Biochemist: The target is a KTSC domain-containing protein from Pectobacteriaceae, possibly just one domain of it.

Target sequence: MSKMNFEQREIRRAMTGRKYVSDINHPAEIAVTVFDVRKAGRGLSVLFHIGQTSDYLGLREFLRRYPHMIED

Starting nanobody, numbered sequentially rather than by an antibody scheme: QVQLQQSGGGLVQAGGSLRLSCAASGRTSGIIAVGWFRQAPGKEREFVGGISWRDGSTTYADSVRGRFTISRDDAKATVYLQMNSLKPEDTAVYYCATLLFERVNGYLTLTRIWGQGTQVTVSS

The two are predicted to dock like this:
Amino acid sequence: MSKMNFEQREIRRAMTGRKYVSDINHPAEIAVTVFDVRKAGRGLSVLFHIGQTSDYLGLREFLRRYPHMIED
Amino acid sequence: QVQLQQSGGGLVQAGGSLRLSCAASGRTSGIIAVGWFRQAPGKEREFVGGISWRDGSTTYADSVRGRFTISRDDAKATVYLQMNSLKPEDTAVYYCATLLFERVNGYLTLTRIWGQGTQVTVSS
């Protein structure tokens, strides 16, 4: 399967299933839930659920947009 | 701010064993994985093996599988590399590295921190 290296696989493991919010103190923001991380070119794409749909962003941009990881 | 202090290493005859340690200090709560790497003279740094912080699962490069074992002690925040059946080809500087989430200027950042390195020399 994947051409992901050890670190990329551990990033996927750490992020998948976790919720992220853009501002923990801003009541209008929705939590997104990461469901996968995939190799995309030289980097990683984070795939997430938002509302009733899904979207994706590069890893750096995702963490910039949704900087607050929710611990369960 | 995480620091990695390595210990172990040294000179050993072929067939011998060594145990390397990588002790993490500082804010270790964001660690997601620890990897071991090595660099022999004139070669690029190569992956040796790693351990997931979440469930303790391990991965090894083919060249060391069956001879090297990675373990951890959560209470000490320390990762070990047990090296058995050492060969002259294992001679290198060994580095541990941690992969962790940390917050920098309000943003969540994925950061890699390296240990200082330790020399392992295997004589024939």

Where is the site?

Structural biologist: Mainly on target helices, one stretch running from F6 to M15 and another including L59, L63 and R64. Strand residues R18 and Y20 and loop residues P67 to M69 complete it. All structures and binding outcomes here are predictions from modelling, not measurements. Each design is compared with the template, the best nanobody so far.

Biochemist: What about A33K in CDR1 with T59L in CDR2?

Structural biologist: Binder A33 rests against target F6 and E10, and binder T59 against F6. The pair is predicted to be strongly deleterious. No reliable pose emerges, and this design cannot separate the two mutations.

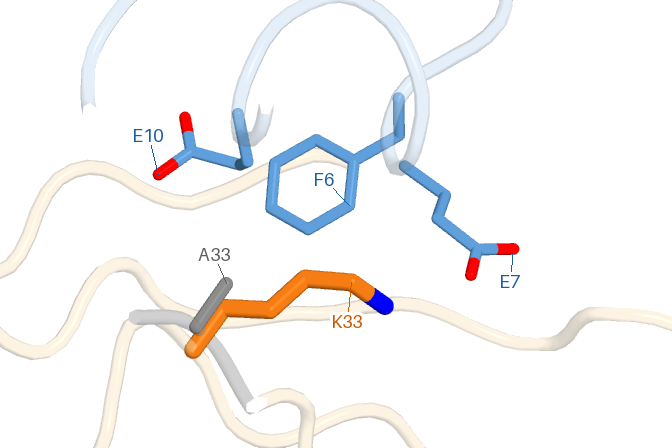
A33K near target F6, E7 and E10, with the old side chain gray, the new one orange and target residues blue. These views use one predicted model apiece and draw its polar contacts as dashes; the text goes by what most predictions agree on, which may be fewer bonds.

Biochemist: And L110F in CDR3?

Structural biologist: Binder L110 touches target I11. The modelled interaction gets stronger, making this the template. The ring reaches target I11, A14, M15, L59 and L63, probably filling that hydrophobic patch more fully, although binder I32, L99 and F101 give up some contact there.

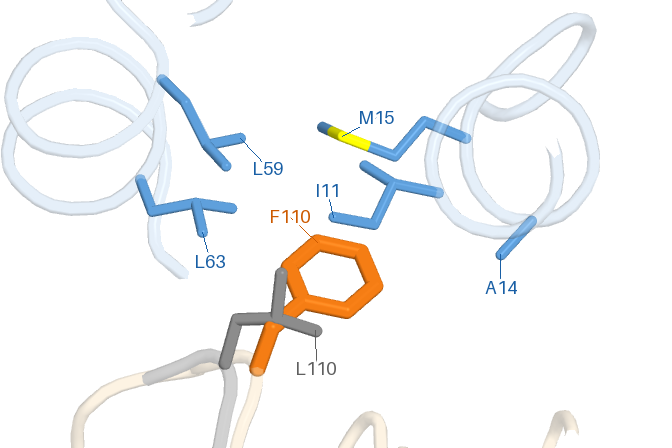
L110F with target I11, A14, M15, L59 and L63.

Biochemist: What does A33K do alone?

Structural biologist: The alanine sits against target F6 and E10. This design is predicted to bind far worse, with no dependable pose. Lysine could in principle pair with E10, but is probably too long for the space.

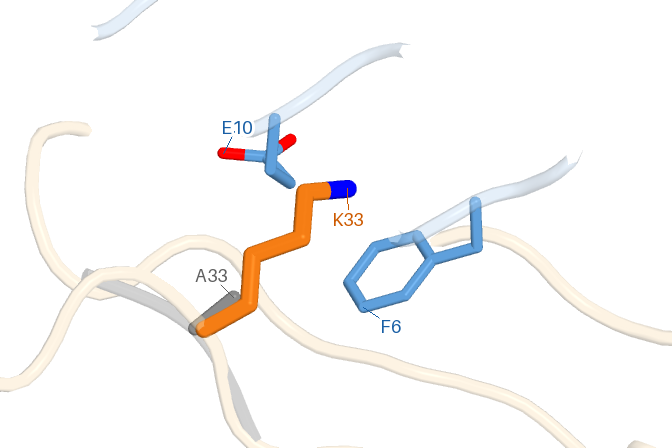
A33K laid onto the earlier design's pose, with target F6 and E10.

Biochemist: How about A33S, L100R and F110I together?

Structural biologist: Binder A33 meets target F6 and E10, L100 has no steady partner, and F110 covers the hydrophobic patch. The combination is predicted to be beneficial and becomes the template. S33 keeps alanine's contacts, R100 finds no lasting ones, and I110 holds target I11, L59 and L63. Binder I32 gains target E10 and A14, perhaps given room by the smaller isoleucine, but no single mutation can take the credit.

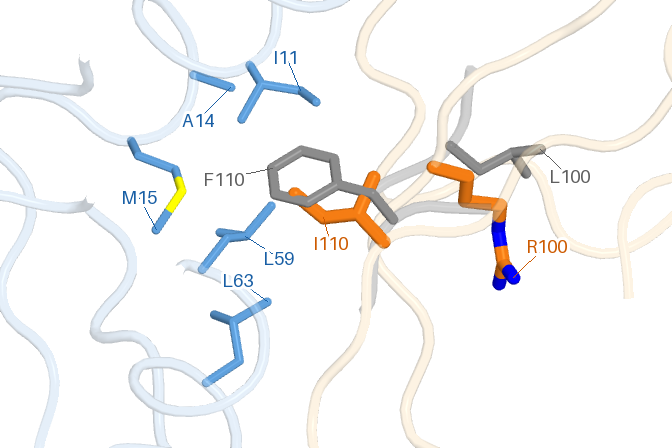
F110I and L100R with target I11, A14, M15, L59 and L63.

Biochemist: L108F, in CDR3?

Structural biologist: Binder L108 lies against target L63 and P67. The modelled interaction gets weaker. Phenylalanine keeps both and adds target M69, so the contacts alone don't explain the loss.

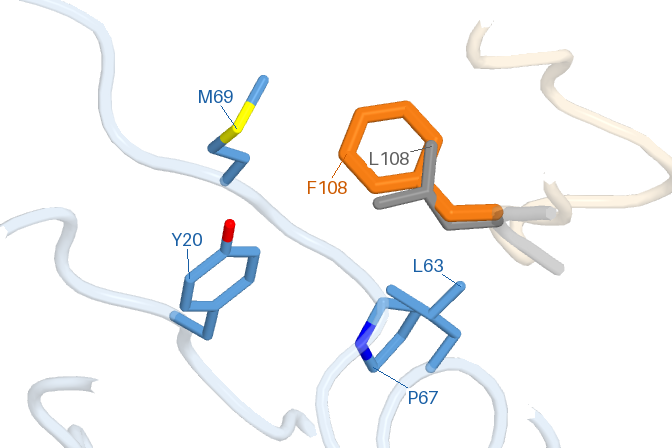
L108F with target Y20, L63, P67 and M69.

Biochemist: S52N in CDR2 with F101Y in CDR3?

Structural biologist: Binder S52 hydrogen-bonds to target E10 and R13, while F101 contacts target A14, M15 and M69. Predicted binding is about the same, so the template stays. N52 keeps the bond to E10 but merely touches R13. Y101 bonds to target Y20 and retains M69, losing A14 and M15. Gains and losses may cancel.

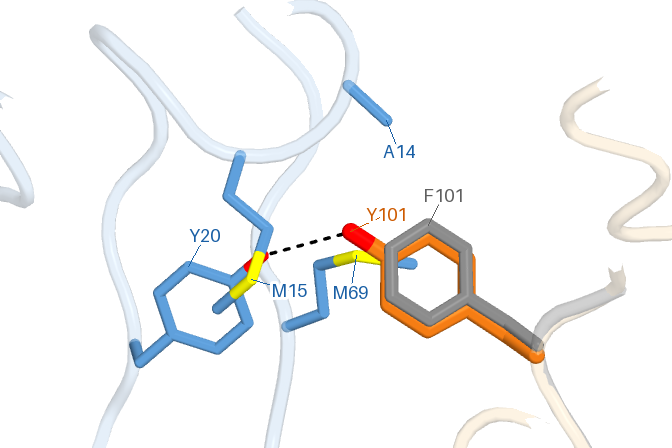
F101Y with target A14, M15, Y20 and M69.

Biochemist: What happens with T109E?

Structural biologist: Binder T109 only grazes target L63. The mutation is predicted to be neutral and isn't kept. Glutamate is just as peripheral, which probably explains the tolerance. Elsewhere, binder R54 gains a hydrogen bond to the backbone of target R13.

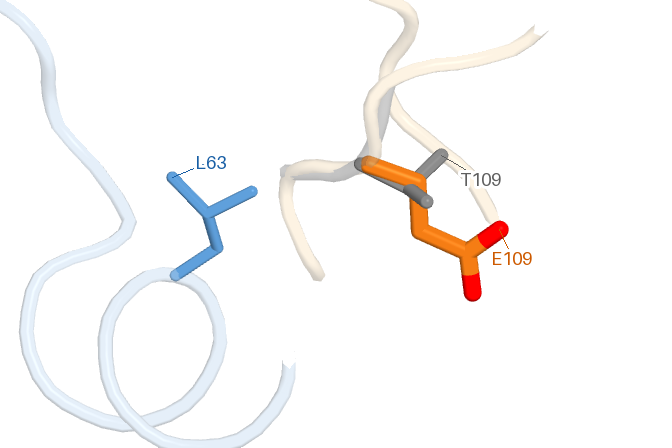
T109E with target L63.

Biochemist: And G35N in CDR1 with T109I?

Structural biologist: Binder G35 just brushes target F6, as T109 does L63. This design is predicted to bind worse. N35 contacts target F6 and hydrogen-bonds to E7, while I109 stays marginal. Burying a polar side chain might cost more than the bond returns, but neither mutation is isolated.

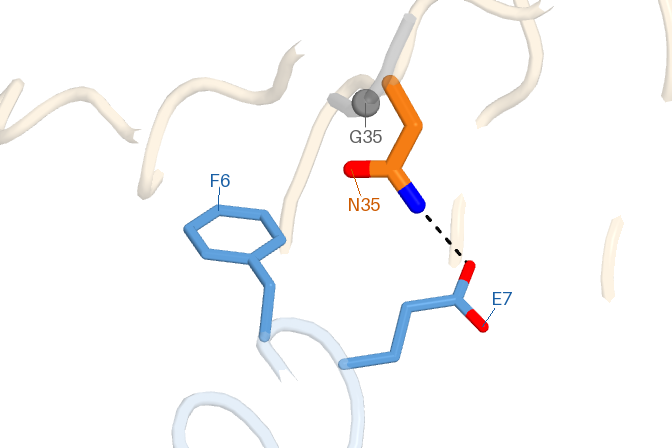
G35N with target F6 and E7.

Biochemist: I51F, in CDR2?

Structural biologist: Binder I51 hardly reaches target F6. The modelled interaction is essentially unchanged, as is the template. The ring gains no real contact, and binder S57 loses its hydrogen bond to target R13 at no evident cost.

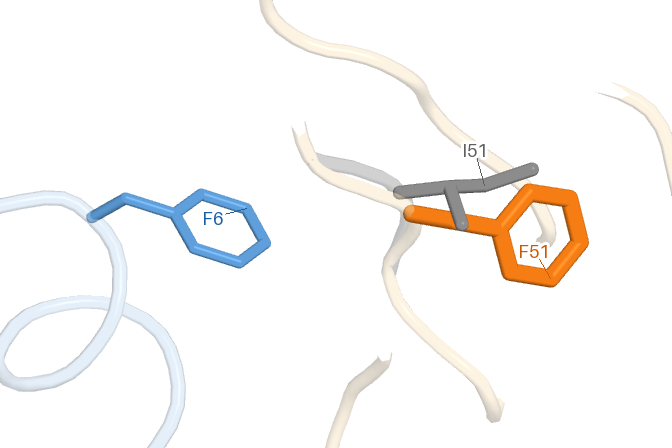
I51F with target F6.

Biochemist: What about Y107F in CDR3?

Structural biologist: Binder Y107 leans on target R64. Removing its hydroxyl is predicted to be neutral, and we keep tyrosine. F107 has no persistent target contact, suggesting that the R64 contact contributes little.

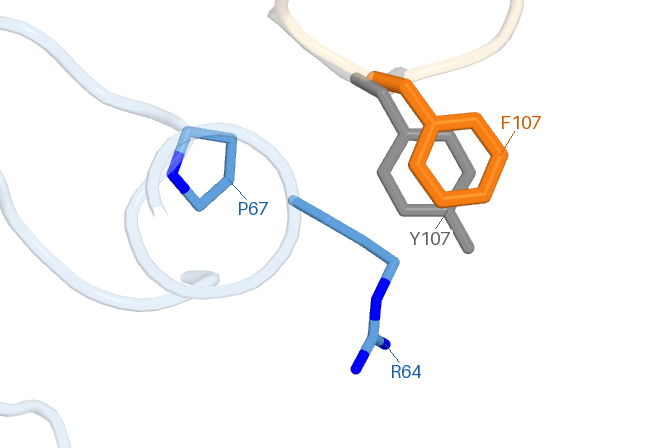
Y107F with target R64 and P67.

Biochemist: V104R and N105G, in the same loop?

Structural biologist: Neither original residue touches the target consistently. The pair is predicted to bind better and becomes the template. The new residues make no steady contact either, so the interface offers no explanation. Glycine might ease a turn, or arginine suit an exposed position.

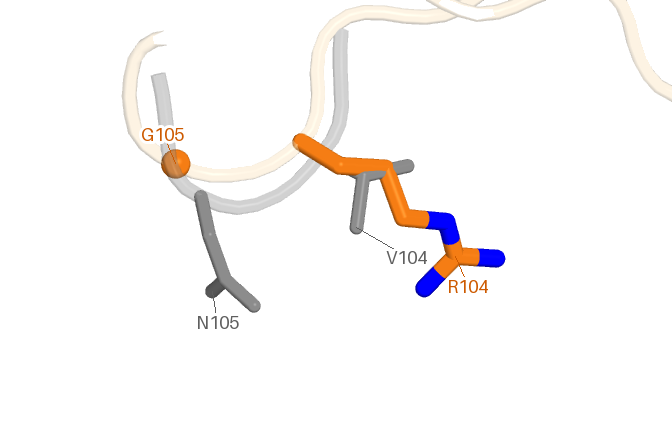
V104R and N105G, with no target residue close enough to draw.

Biochemist: S29F in CDR1, with Y107R and I110L?

Structural biologist: Binder S29 has no stable contact, Y107 meets target R64, and I110 touches target I11, L59 and L63. The modelled interaction gets much weaker. F29 remains unengaged, R107 contacts target R64 and P67, and L110 retains only I11. Binder F101 also loses target A14, and L108 loses L63. Thinner hydrophobic packing and arginine beside arginine could both contribute.

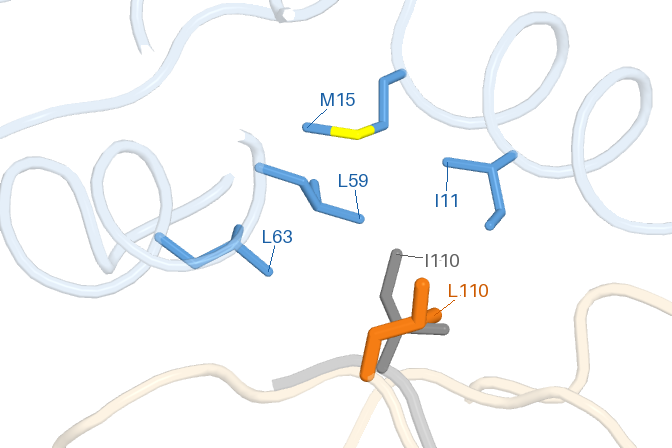
I110L with target I11, M15, L59 and L63.

Biochemist: How do S33T, L99Y and L108I fare?

Structural biologist: Binder S33 contacts target F6 and E10, L99 meets E7 and I11, and L108 meets L63 and P67. Together they are predicted to be strongly deleterious. T33 adds target E7, and Y99 keeps leucine's partners. I108 leaves L63 for M69 and a backbone hydrogen bond with P67. Binder F101 loses target M15, R103 its bond to the P67 backbone, and Y107 its contact with R64. CDR3 seems to sit differently, though the responsible mutation is unclear.

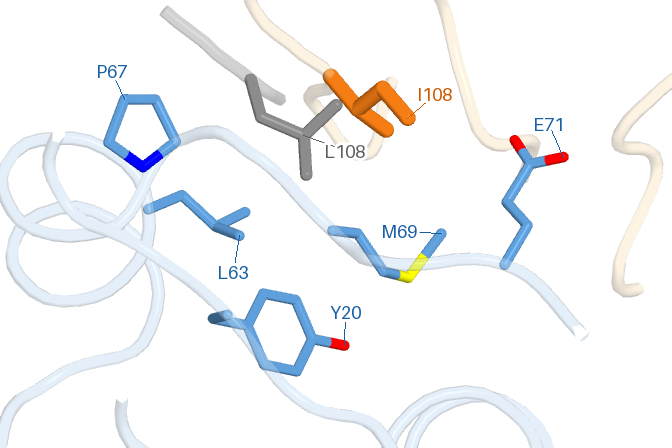
L108I with target Y20, L63, P67, M69 and E71.

Biochemist: S33P with Y107R?

Structural biologist: Binder S33 sits against target F6 and E10, and Y107 against R64. Predicted binding is far worse, and no trustworthy pose appears. Proline may distort CDR1, and R107 may repel target R64, but their effects can't be separated.

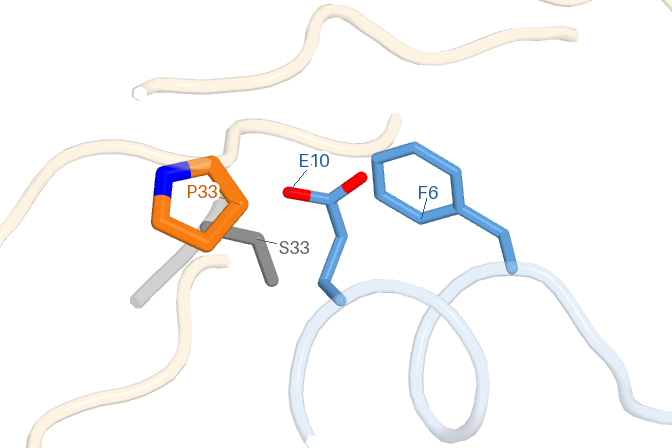
S33P with target F6 and E10.

Biochemist: And T111V in CDR3?

Structural biologist: Binder T111 has no regular target partner. The prediction is neutral, so the template stands. Valine is similarly shaped and also makes no steady contact, leaving little to change.

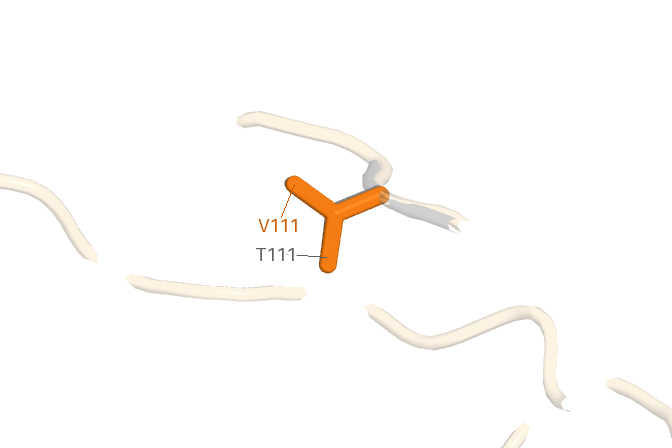
T111V, with no target residue close enough to draw.

Biochemist: What about R54P with F101V?

Structural biologist: Binder R54 hydrogen-bonds to the backbone of target R13, and F101 contacts target A14, M15 and M69. The modelled interaction gets weaker. P54 touches R13 without that bond, and V101 loses steady contact, probably being too short. Binder I32 gains a backbone hydrogen bond to R13, apparently not enough to offset these losses.

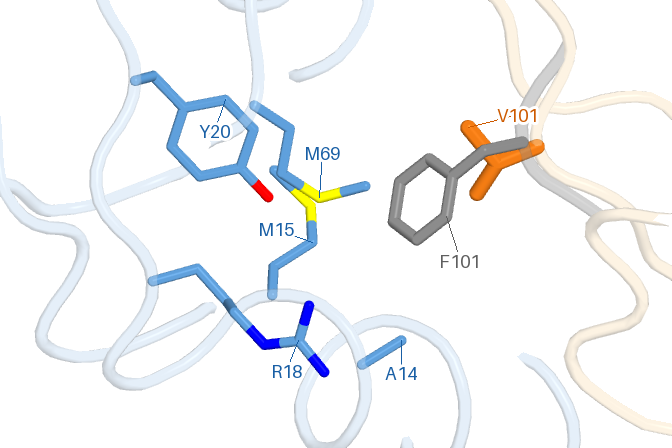
F101V with target A14, M15, R18, Y20 and M69.

Biochemist: Which design is best overall?

Structural biologist: The one carrying A33S, L100R, V104R, N105G and L110I. It has a confidently modelled interface and is predicted to bind far better than the start.

Final sequence: QVQLQQSGGGLVQAGGSLRLSCAASGRTSGIISVGWFRQAPGKEREFVGGISWRDGSTTYADSVRGRFTISRDDAKATVYLQMNSLKPEDTAVYYCATLRFERRGGYLTITRIWGQGTQVTVSS

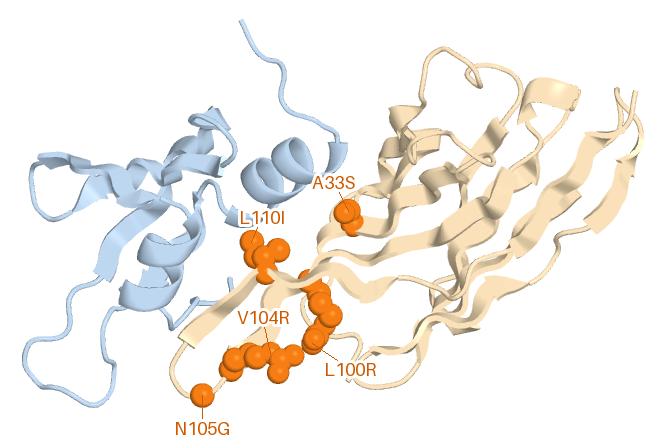
The final complex, target pale blue and binder pale orange, with side chains that differ from the start as orange spheres.

Biochemist: So what does this target want from a binder?

Structural biologist: The predictions favor hydrophobic CDR3 side chains over its nonpolar patch: isoleucine or phenylalanine at 110 against target I11, L59 and L63, an aromatic at 101 near M69, and leucines at 99 and 108. Binder position 33 suits alanine or serine, beside F47 and T59 around target F6.

Polar partners complete the modelled interface: binder S52 with target E10, R54 and S57 with R13, R103 with the P67 backbone, and R112 in a salt bridge with E7. Binder R104 with G105 is also favored, despite making no steady contact.

The predictions argue against lysine at 33 and phenylalanine at 108. Proline or threonine at 33, arginine at 107 and valine at 101 are suspect too, though seen only in combinations. Extra contacts alone don't guarantee better predicted binding.